User: What surface does this binder cover? The target is a bacterial RelE/ParE family toxin from a type II toxin-antitoxin system.

Target: MTIALSPQARQDLRQLYQQIAQDDPEAADRVLARTVEVIGMLASGGVEGREVHLADGRQVRTWPVPPYRIYYRKTAEVFQVVRVYHQARRSIER

Starting binder: MEIKFSKKNGKYFFTLIAIVNKKDYEKLVKLAKKLKKESSVDSLEFKAKKLKNNKYYIEITVSANEKNKEEGKKVFLKLLKLYLVKGD

Folding the sequences together gives this model.
């Protein structure tokens, strides 16, 4: 299965990495590694995140990778990461 | 950009696929050459095709067997980190 990051999801991940790395670069690396592991797990199937609606109306699924959450869509061919957003913020969910 | 994970015949493959500008392409080639020399993964292959407007289509694949799977993951994550953090 192909895993795709939208331009916004890439930028989200970059910003979150940089925020963590300011204080603890090793922690930032661990969070990146866990993010990739979680994406691989979700893409392989067997478990599914909760369905939510983004503020822009898109219906996606979500899964936590503290301190943030992955927002994604999954088809038979593609697992798309739509957003990666701080878990304490609800401004992107409805 | 795309990531692919696969396992075939006891080998693990970690692939990064992206279109990057010339600056990011050069950074990734340099890092990939360094990692290929310094790591004990089964292979690190870097494929590229120059596109219009100084853009490059790239595919970077790290392969590892069961013994060095964790090093393969670490090598792949270094390449992914450069792309995500340092790229445009």
């Amino acid at each position: 299965m192909t895993i795709a990051l939208s331009p916004q999801a890439r930028q989200d991940l970059r910003q979150l990495y940089q925020q963590i790395a300011q204080d603890d670069p090793e922690a930032a690396d661990r969070v990146l590694a866990r993010t990739v592991e979680v994406i691989g797990m979700l893409a392989s199937g067997g478990v599914e995140g909760r369905e939510v609606h983004l503020a822009d109306g898109r219906q996606v699924r979500t899964w936590p990778v503290p301190p943030y959450r992955i927002y994604y869509r999954k088809t038979a061919e593609v697992f798309q990461v739509v957003r990666v957003y701080h878990q304490a913020r609800r401004s992107i969910e409805r | 950009m795309e990531i692919k994970f696969s396992k075939k015949n006891g080998k693990y493959f970690f692939t990064l696929i992206a279109i990057v500008n010339k600056k990011d392409y050069e950074k990734l080639v340099k890092l990939a050459k360094k990692l290929k020399k310094e790591s004990s993964v089964d292979s690190l292959e870097f494929k590229a095709k120059k596109l219009k407007n100084n853009k490059y289509y790239i595919e970077i694949t790290v392969s590892a067997n069961e013994k060095n799977k964790e090093e393969g993951k670490k090598v792949f994550l270094k390449l992914l980190k450069l792309y995500l953090v340092k790229g445009d």

Expert: It covers the toxin's N-terminal strand and two helices, one carrying Arg10, Arg14 and Tyr17, the other Asp29, Leu32, Ala33 and Val36. The binder's first strand pairs with the toxin's strand, while its second helix and tail lie against the helices. All structures and binding effects here are computed, not measured. Each design is compared with the reference, the best binder so far.

User: What does E2R/I3V/Y83W do to the starting binder?

Expert: It ranks worse. Binder Arg2 still rests on target Thr2, Val3 keeps the backbone pairing with target Ile3, and Trp83 meets target Arg10 as tyrosine does. Binder Lys81 loses its hydrogen bond to target Tyr17, but the contacts do not single out a responsible mutation.

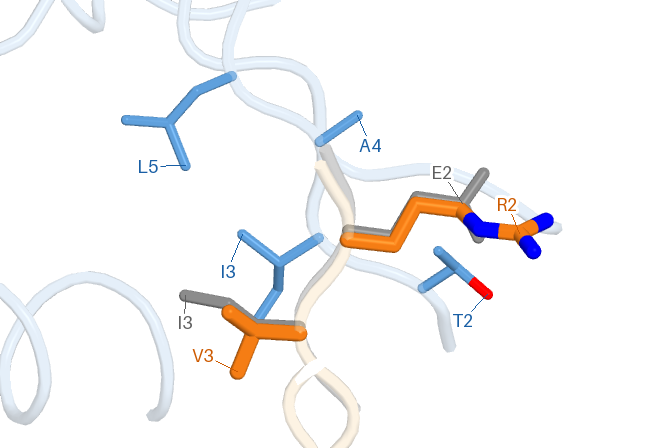
I3V and E2R beside target Thr2, Ile3, Ala4 and Leu5, with old side chains gray, new ones orange and target residues blue. Only one of the repeated predictions is pictured each time, with dashes for its possible hydrogen bonds; a bond that most other predictions lack is treated as absent in the text.

User: How about F5D/V85A?

Expert: This design is predicted to bind far worse. Binder Phe5 lies on target Ile3, Val36 and Gly40, a nonpolar patch that aspartate only grazes. In the second helix, Ala85 gives up valine's packing on target Tyr17 and its backbone hydrogen bond to Arg14. Both mutations remove hydrophobic contact, so either could contribute.

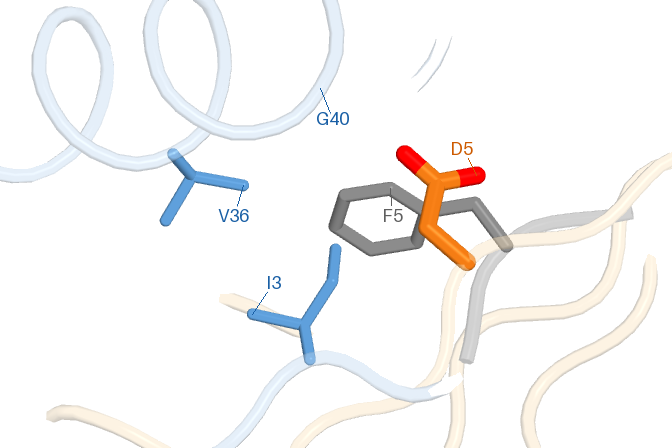
F5D with target Ile3, Val36 and Gly40.

User: And K81R/K86S?

Expert: The ranking is about the same. Binder Arg81 preserves lysine's salt bridge to target Asp29 and its packing on Tyr17, though not the hydrogen bond to Tyr17 or the contact with Leu32. Binder Ser86 just brushes target Arg10, where lysine has no steady contact. The starting binder remains the reference.

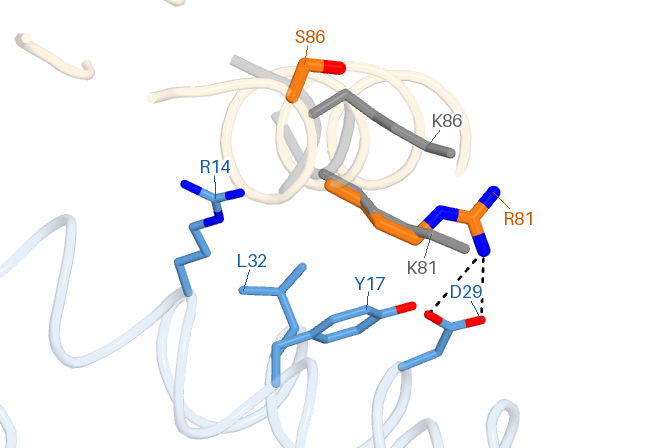
K81R and K86S with target Arg14, Tyr17, Asp29 and Leu32.

User: What happens with L77W in the second helix?

Expert: It is expected to reduce affinity. Binder Leu77 sits on target Ala33 and Val36, whereas tryptophan leaves Val36 and lies on Asp29, Leu32 and Ala33. Binder Leu80 picks up Val36, but Lys81 loses target Leu32. The bulky ring probably disturbs the fit between the helices.

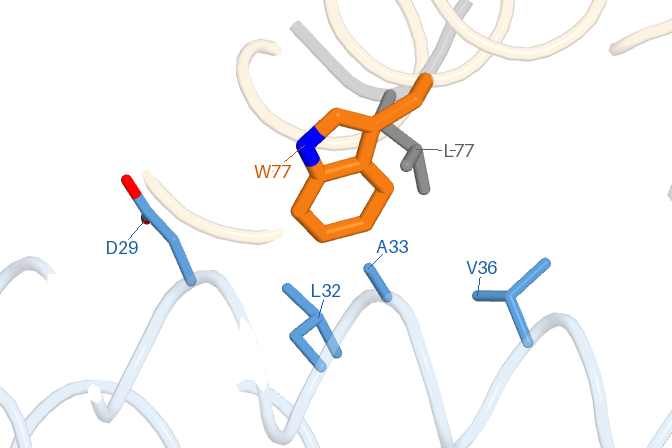
L77W with target Asp29, Leu32, Ala33 and Val36.

User: What about I3M in the first strand?

Expert: I3M ranks better and becomes the reference. The backbone hydrogen bond to target Ile3 stays, and methionine adds packing against that residue. Its longer, flexible side chain seems to reach nonpolar surface that the branched isoleucine misses.

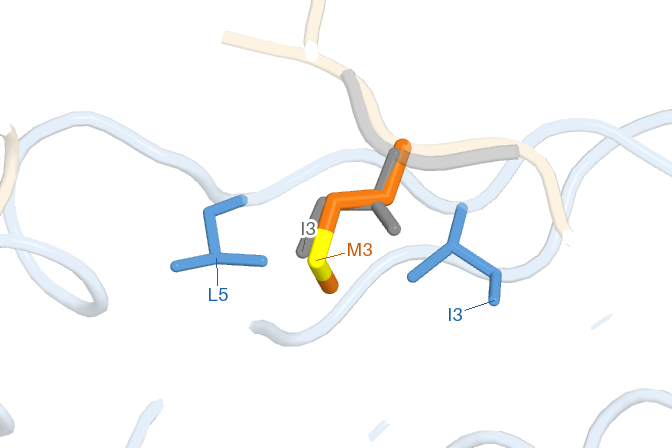
I3M with target Ile3 and Leu5.

User: On that background, how does K81L/Y83L/G87V fare?

Expert: Predicted binding is essentially unchanged, so it is not kept. Binder Leu81 retains lysine's packing on target Tyr17 and Leu32 but cannot form the salt bridge to Asp29. Leu83 keeps the backbone hydrogen bond to target Arg10 without tyrosine's packing, and Val87 loses glycine's backbone bond to target Arg14. Binder Met1 gains contact with Arg10, but the contacts do not clearly explain why the losses cost so little.

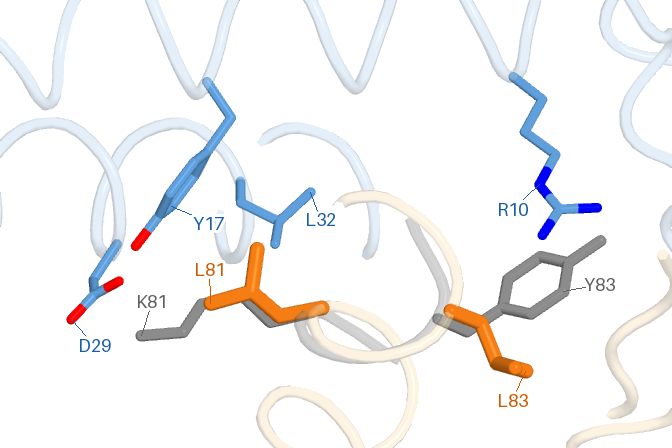
K81L and Y83L with target Arg10, Tyr17, Asp29 and Leu32.

User: What does K86S do alone?

Expert: It ranks level with the reference. Binder Lys86 has no steady target contact, while Ser86 hydrogen-bonds through its backbone to target Arg10 and Arg14. Such exposed bonds compete with water, which may be why they add little.

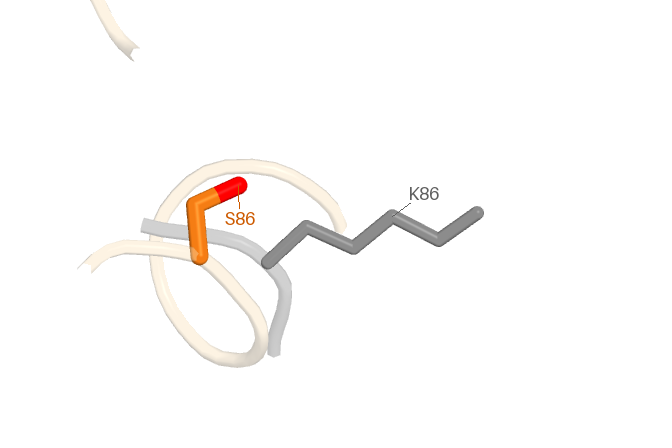
K86S, with no target residue close enough to be drawn.

User: And K81Q?

Expert: The design is predicted to bind worse. Binder Gln81 still packs on target Tyr17 and Leu32 and hydrogen-bonds to Tyr17, but the salt bridge to Asp29 is gone. Charge may be only part of the reason, since the design containing Leu81 also lacks that bridge and holds its rank. Glutamine perhaps offers neither lysine's charge nor leucine's hydrophobicity.

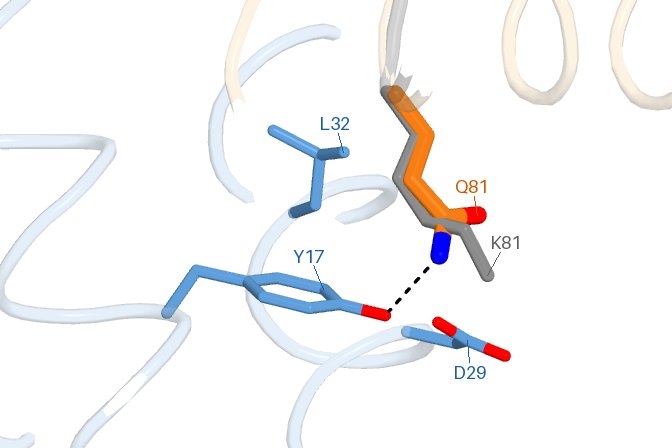
K81Q with target Tyr17, Asp29 and Leu32.

User: Does E2K/V85L change anything?

Expert: There is no clear shift in predicted affinity. Binder Lys2 lies on target Thr2 and Ala4 just as glutamate does, suggesting that charge matters little there. Binder Leu85 keeps valine's contact with target Tyr17 and extends to Gln18. The reference still carries only I3M.

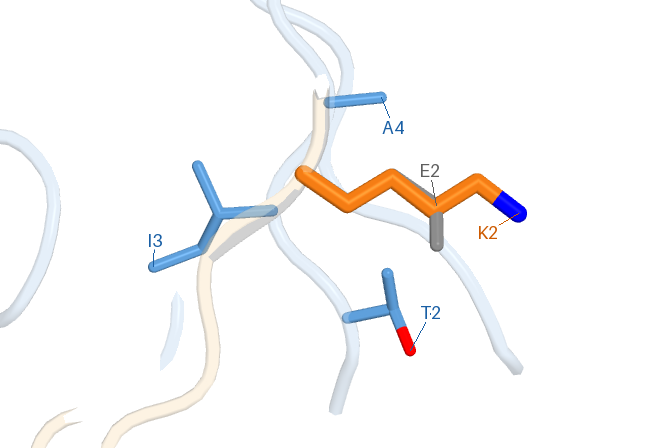
E2K with target Thr2, Ile3 and Ala4.

User: How does F5V/L77I compare?

Expert: It ranks far worse. Binder Val5 touches target Ile3 but no longer reaches Val36 or Gly40 as phenylalanine does. Binder Ile77 keeps leucine's contacts with target Ala33 and Val36 and adds Leu32. The lost ring is the likelier cause, though isoleucine, less comfortable in a helix, may share the blame.

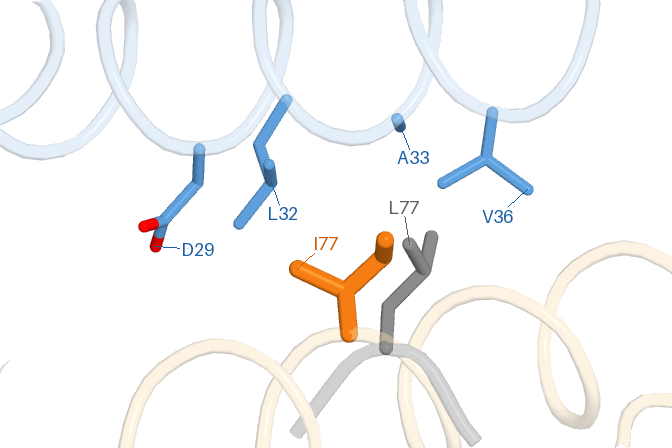
L77I with target Asp29, Leu32, Ala33 and Val36.

User: What about K81R/Y83F?

Expert: The pair is expected to reduce affinity. Binder Arg81 again keeps target Asp29 and Tyr17 while losing Leu32. Phe83 retains tyrosine's packing and backbone bond with target Arg10. Arginine is tolerated alongside K86S, which casts suspicion on the missing hydroxyl, yet the design with Leu83 lacks it too and holds level. The cause remains unclear.

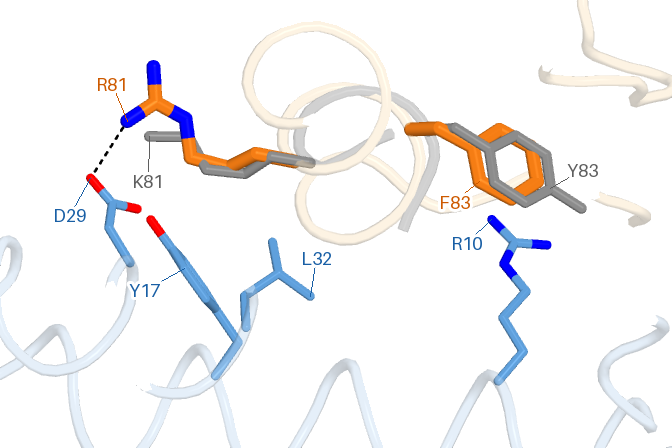
K81R and Y83F with target Arg10, Tyr17, Asp29 and Leu32.

User: What is the effect of V85L/G87L near the tail?

Expert: This design is predicted to bind better, and both mutations join the reference. Binder Leu85 keeps target Tyr17 and adds packing and a backbone hydrogen bond with Arg14. At binder position 87, the backbone bond moves from target Arg14 to Arg10. Leucine in place of flexible glycine may steady the tail. Since V85L brings no gain alongside E2K, the benefit may need G87L or the combination.

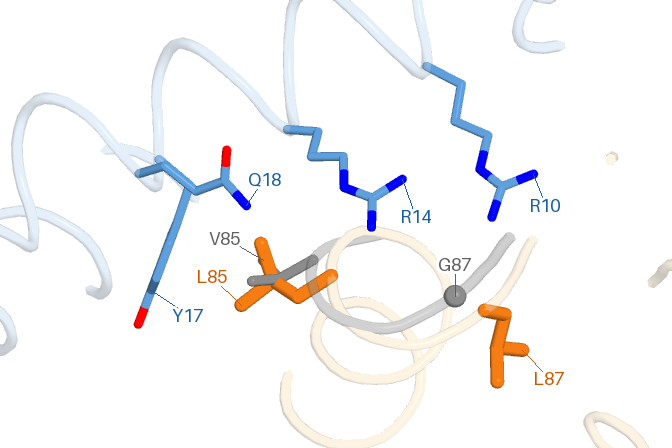
V85L and G87L with target Arg10, Arg14, Tyr17 and Gln18.

User: And L84F/L87P?

Expert: It ranks far worse. Binder Leu84 nestles against target Arg10, Leu13 and Leu32, while phenylalanine trades Leu32 for Leu5. Pro87 loses the backbone bond to target Arg10, and binder Leu85 and Asp88 lose theirs to Arg14 and Arg10. A larger ring, a proline-constrained backbone or both could be displacing the tail.

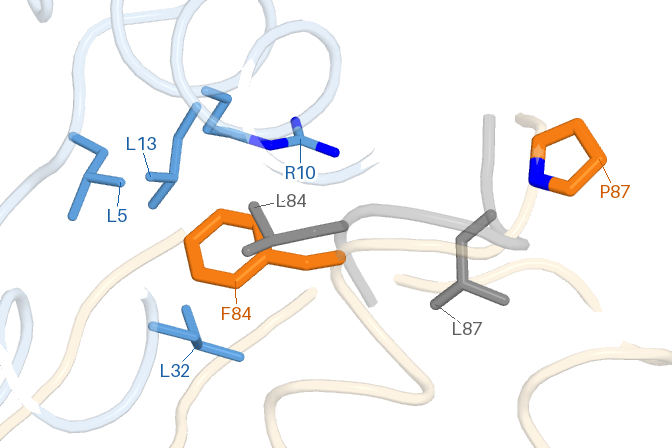
L84F and L87P with target Leu5, Arg10, Leu13 and Leu32.

User: What does K22E do in the first helix?

Expert: Predicted binding stays about the same. Neither lysine nor glutamate at this binder position makes steady contact with the toxin, which probably explains why reversing the charge matters so little.

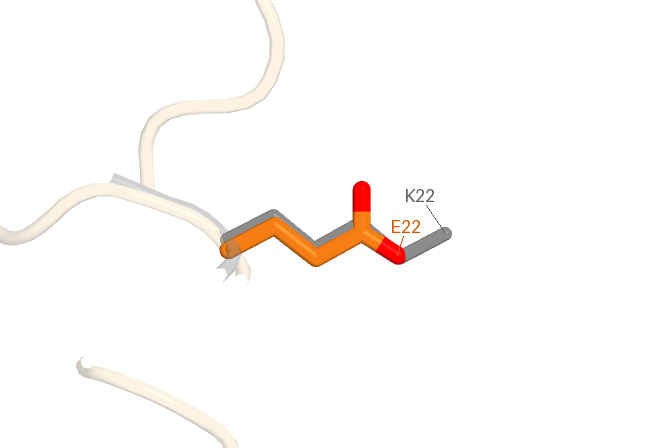
K22E, with no target residue near enough to be drawn.

User: How about L84D/L85E/L87W?

Expert: It is predicted to bind far worse, and no reliable bound arrangement emerges, so new contacts cannot be described. In the reference, binder Leu84 and Leu85 cover nonpolar surface that includes target Leu13, Leu32 and Tyr17, and Leu87 makes a backbone bond to Arg10. Burying two carboxylates there would plausibly be costly despite the nearby arginines. Tryptophan's share cannot be separated.

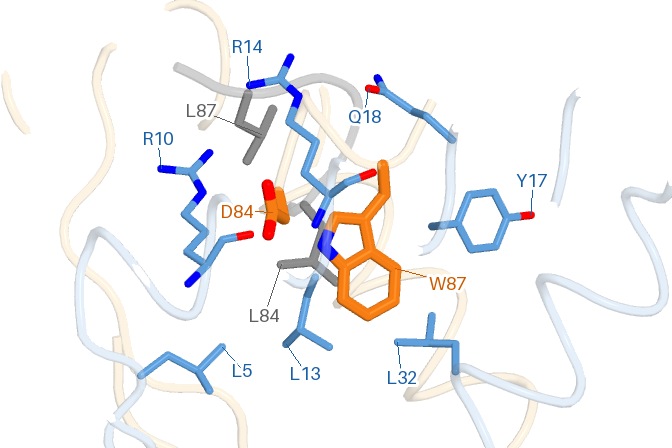
L87W and L84D laid onto the earlier design's pose, with target Leu5, Arg10, Leu13, Arg14, Tyr17, Gln18 and Leu32.

User: And F5N?

Expert: F5N ranks far worse. Binder Asn5 makes no steady contact where phenylalanine spans target Ile3, Val36 and Gly40. This single mutation isolates the position and agrees with the designs containing aspartate or valine there. Glycine's lack of a side chain probably leaves a hollow that a large hydrophobic group can fill.

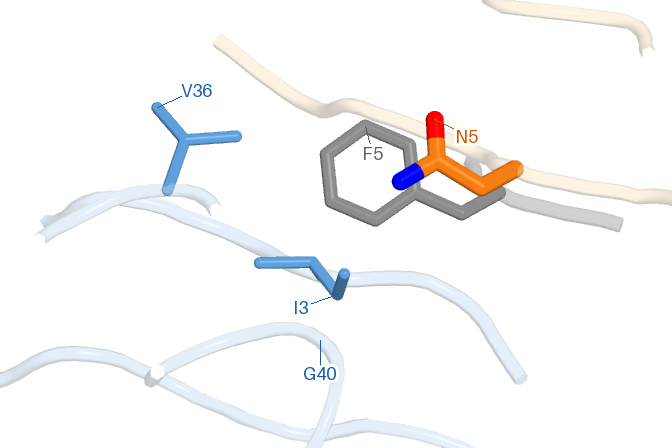
F5N with target Ile3, Val36 and Gly40.

User: What does V62I/K73F/L87V do?

Expert: It is expected to enhance affinity and becomes the reference. In the second helix, binder Lys73 has no steady target contact, but Phe73 lies across target Ala33, Val36 and Glu37. Binder position 62, in the fourth strand, stays off the interface, and Val87 keeps leucine's backbone bond to target Arg10. Binder Met3 also gains target Leu5, and Leu85 gains Gln18. The new aromatic contact is the most plausible source of the gain, though it is not tested alone.

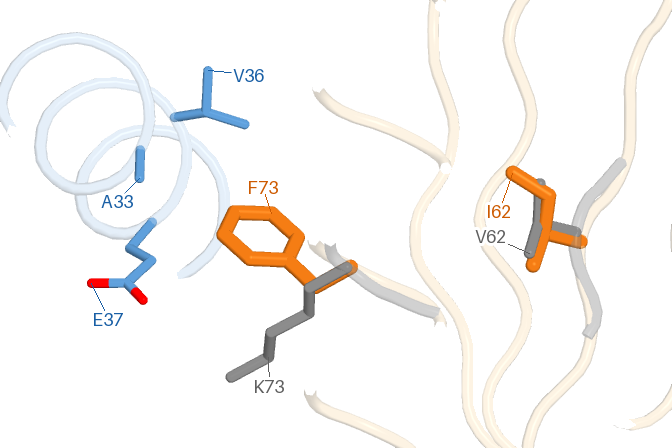
K73F and V62I with target Ala33, Val36 and Glu37.

User: Which design is best overall?

Expert: That one, which carries I3M/V62I/K73F/V85L/G87V relative to the start. It ranks far better than the starting binder, and its interface is predicted with confidence.

Final binder: MEMKFSKKNGKYFFTLIAIVNKKDYEKLVKLAKKLKKESSVDSLEFKAKKLKNNKYYIEITISANEKNKEEGFKVFLKLLKLYLLKVD

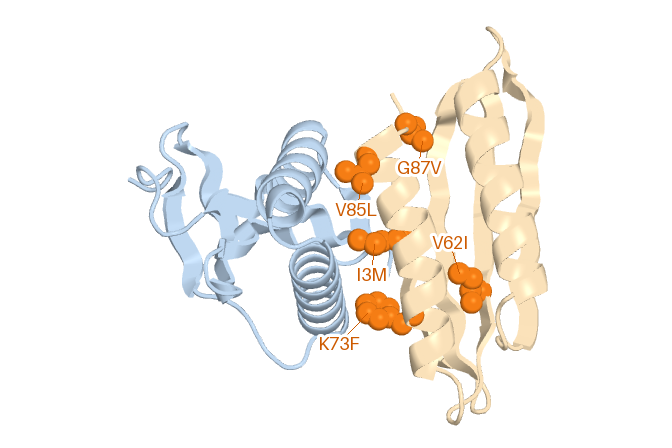
The whole final complex, with the target pale blue, the binder pale orange and side chains that differ from the start as orange spheres.

User: So what does this target want from a binder?

Expert: The predictions favor a paired strand backed by well-fitted hydrophobic side chains. Binder residues 1 and 3 hydrogen-bond to the toxin's strand, with methionine at 3 adding packing. Phe5 covers target Ile3, Val36 and Gly40, and every design with a smaller residue there ranks far worse.

Along the binder's second helix, they favor leucine at 77 against target Ala33 and Val36, probably with phenylalanine at 73 beside it. Lys81 pairs with target Asp29 while lying on Tyr17, and Tyr83 meets target Arg10. Leu84 and Leu85 cover the nonpolar surface around target Leu13, Leu32 and Tyr17, and valine or leucine at 87 accompanies a backbone bond to Arg10.

The predictions argue against tryptophan at binder position 77 and glutamine at 81. From combined mutations only, they also caution against acidic residues at 84 and 85, phenylalanine at 84 and proline at 87. Changing the charge at binder positions 2, 22 or 86 appears to offer little.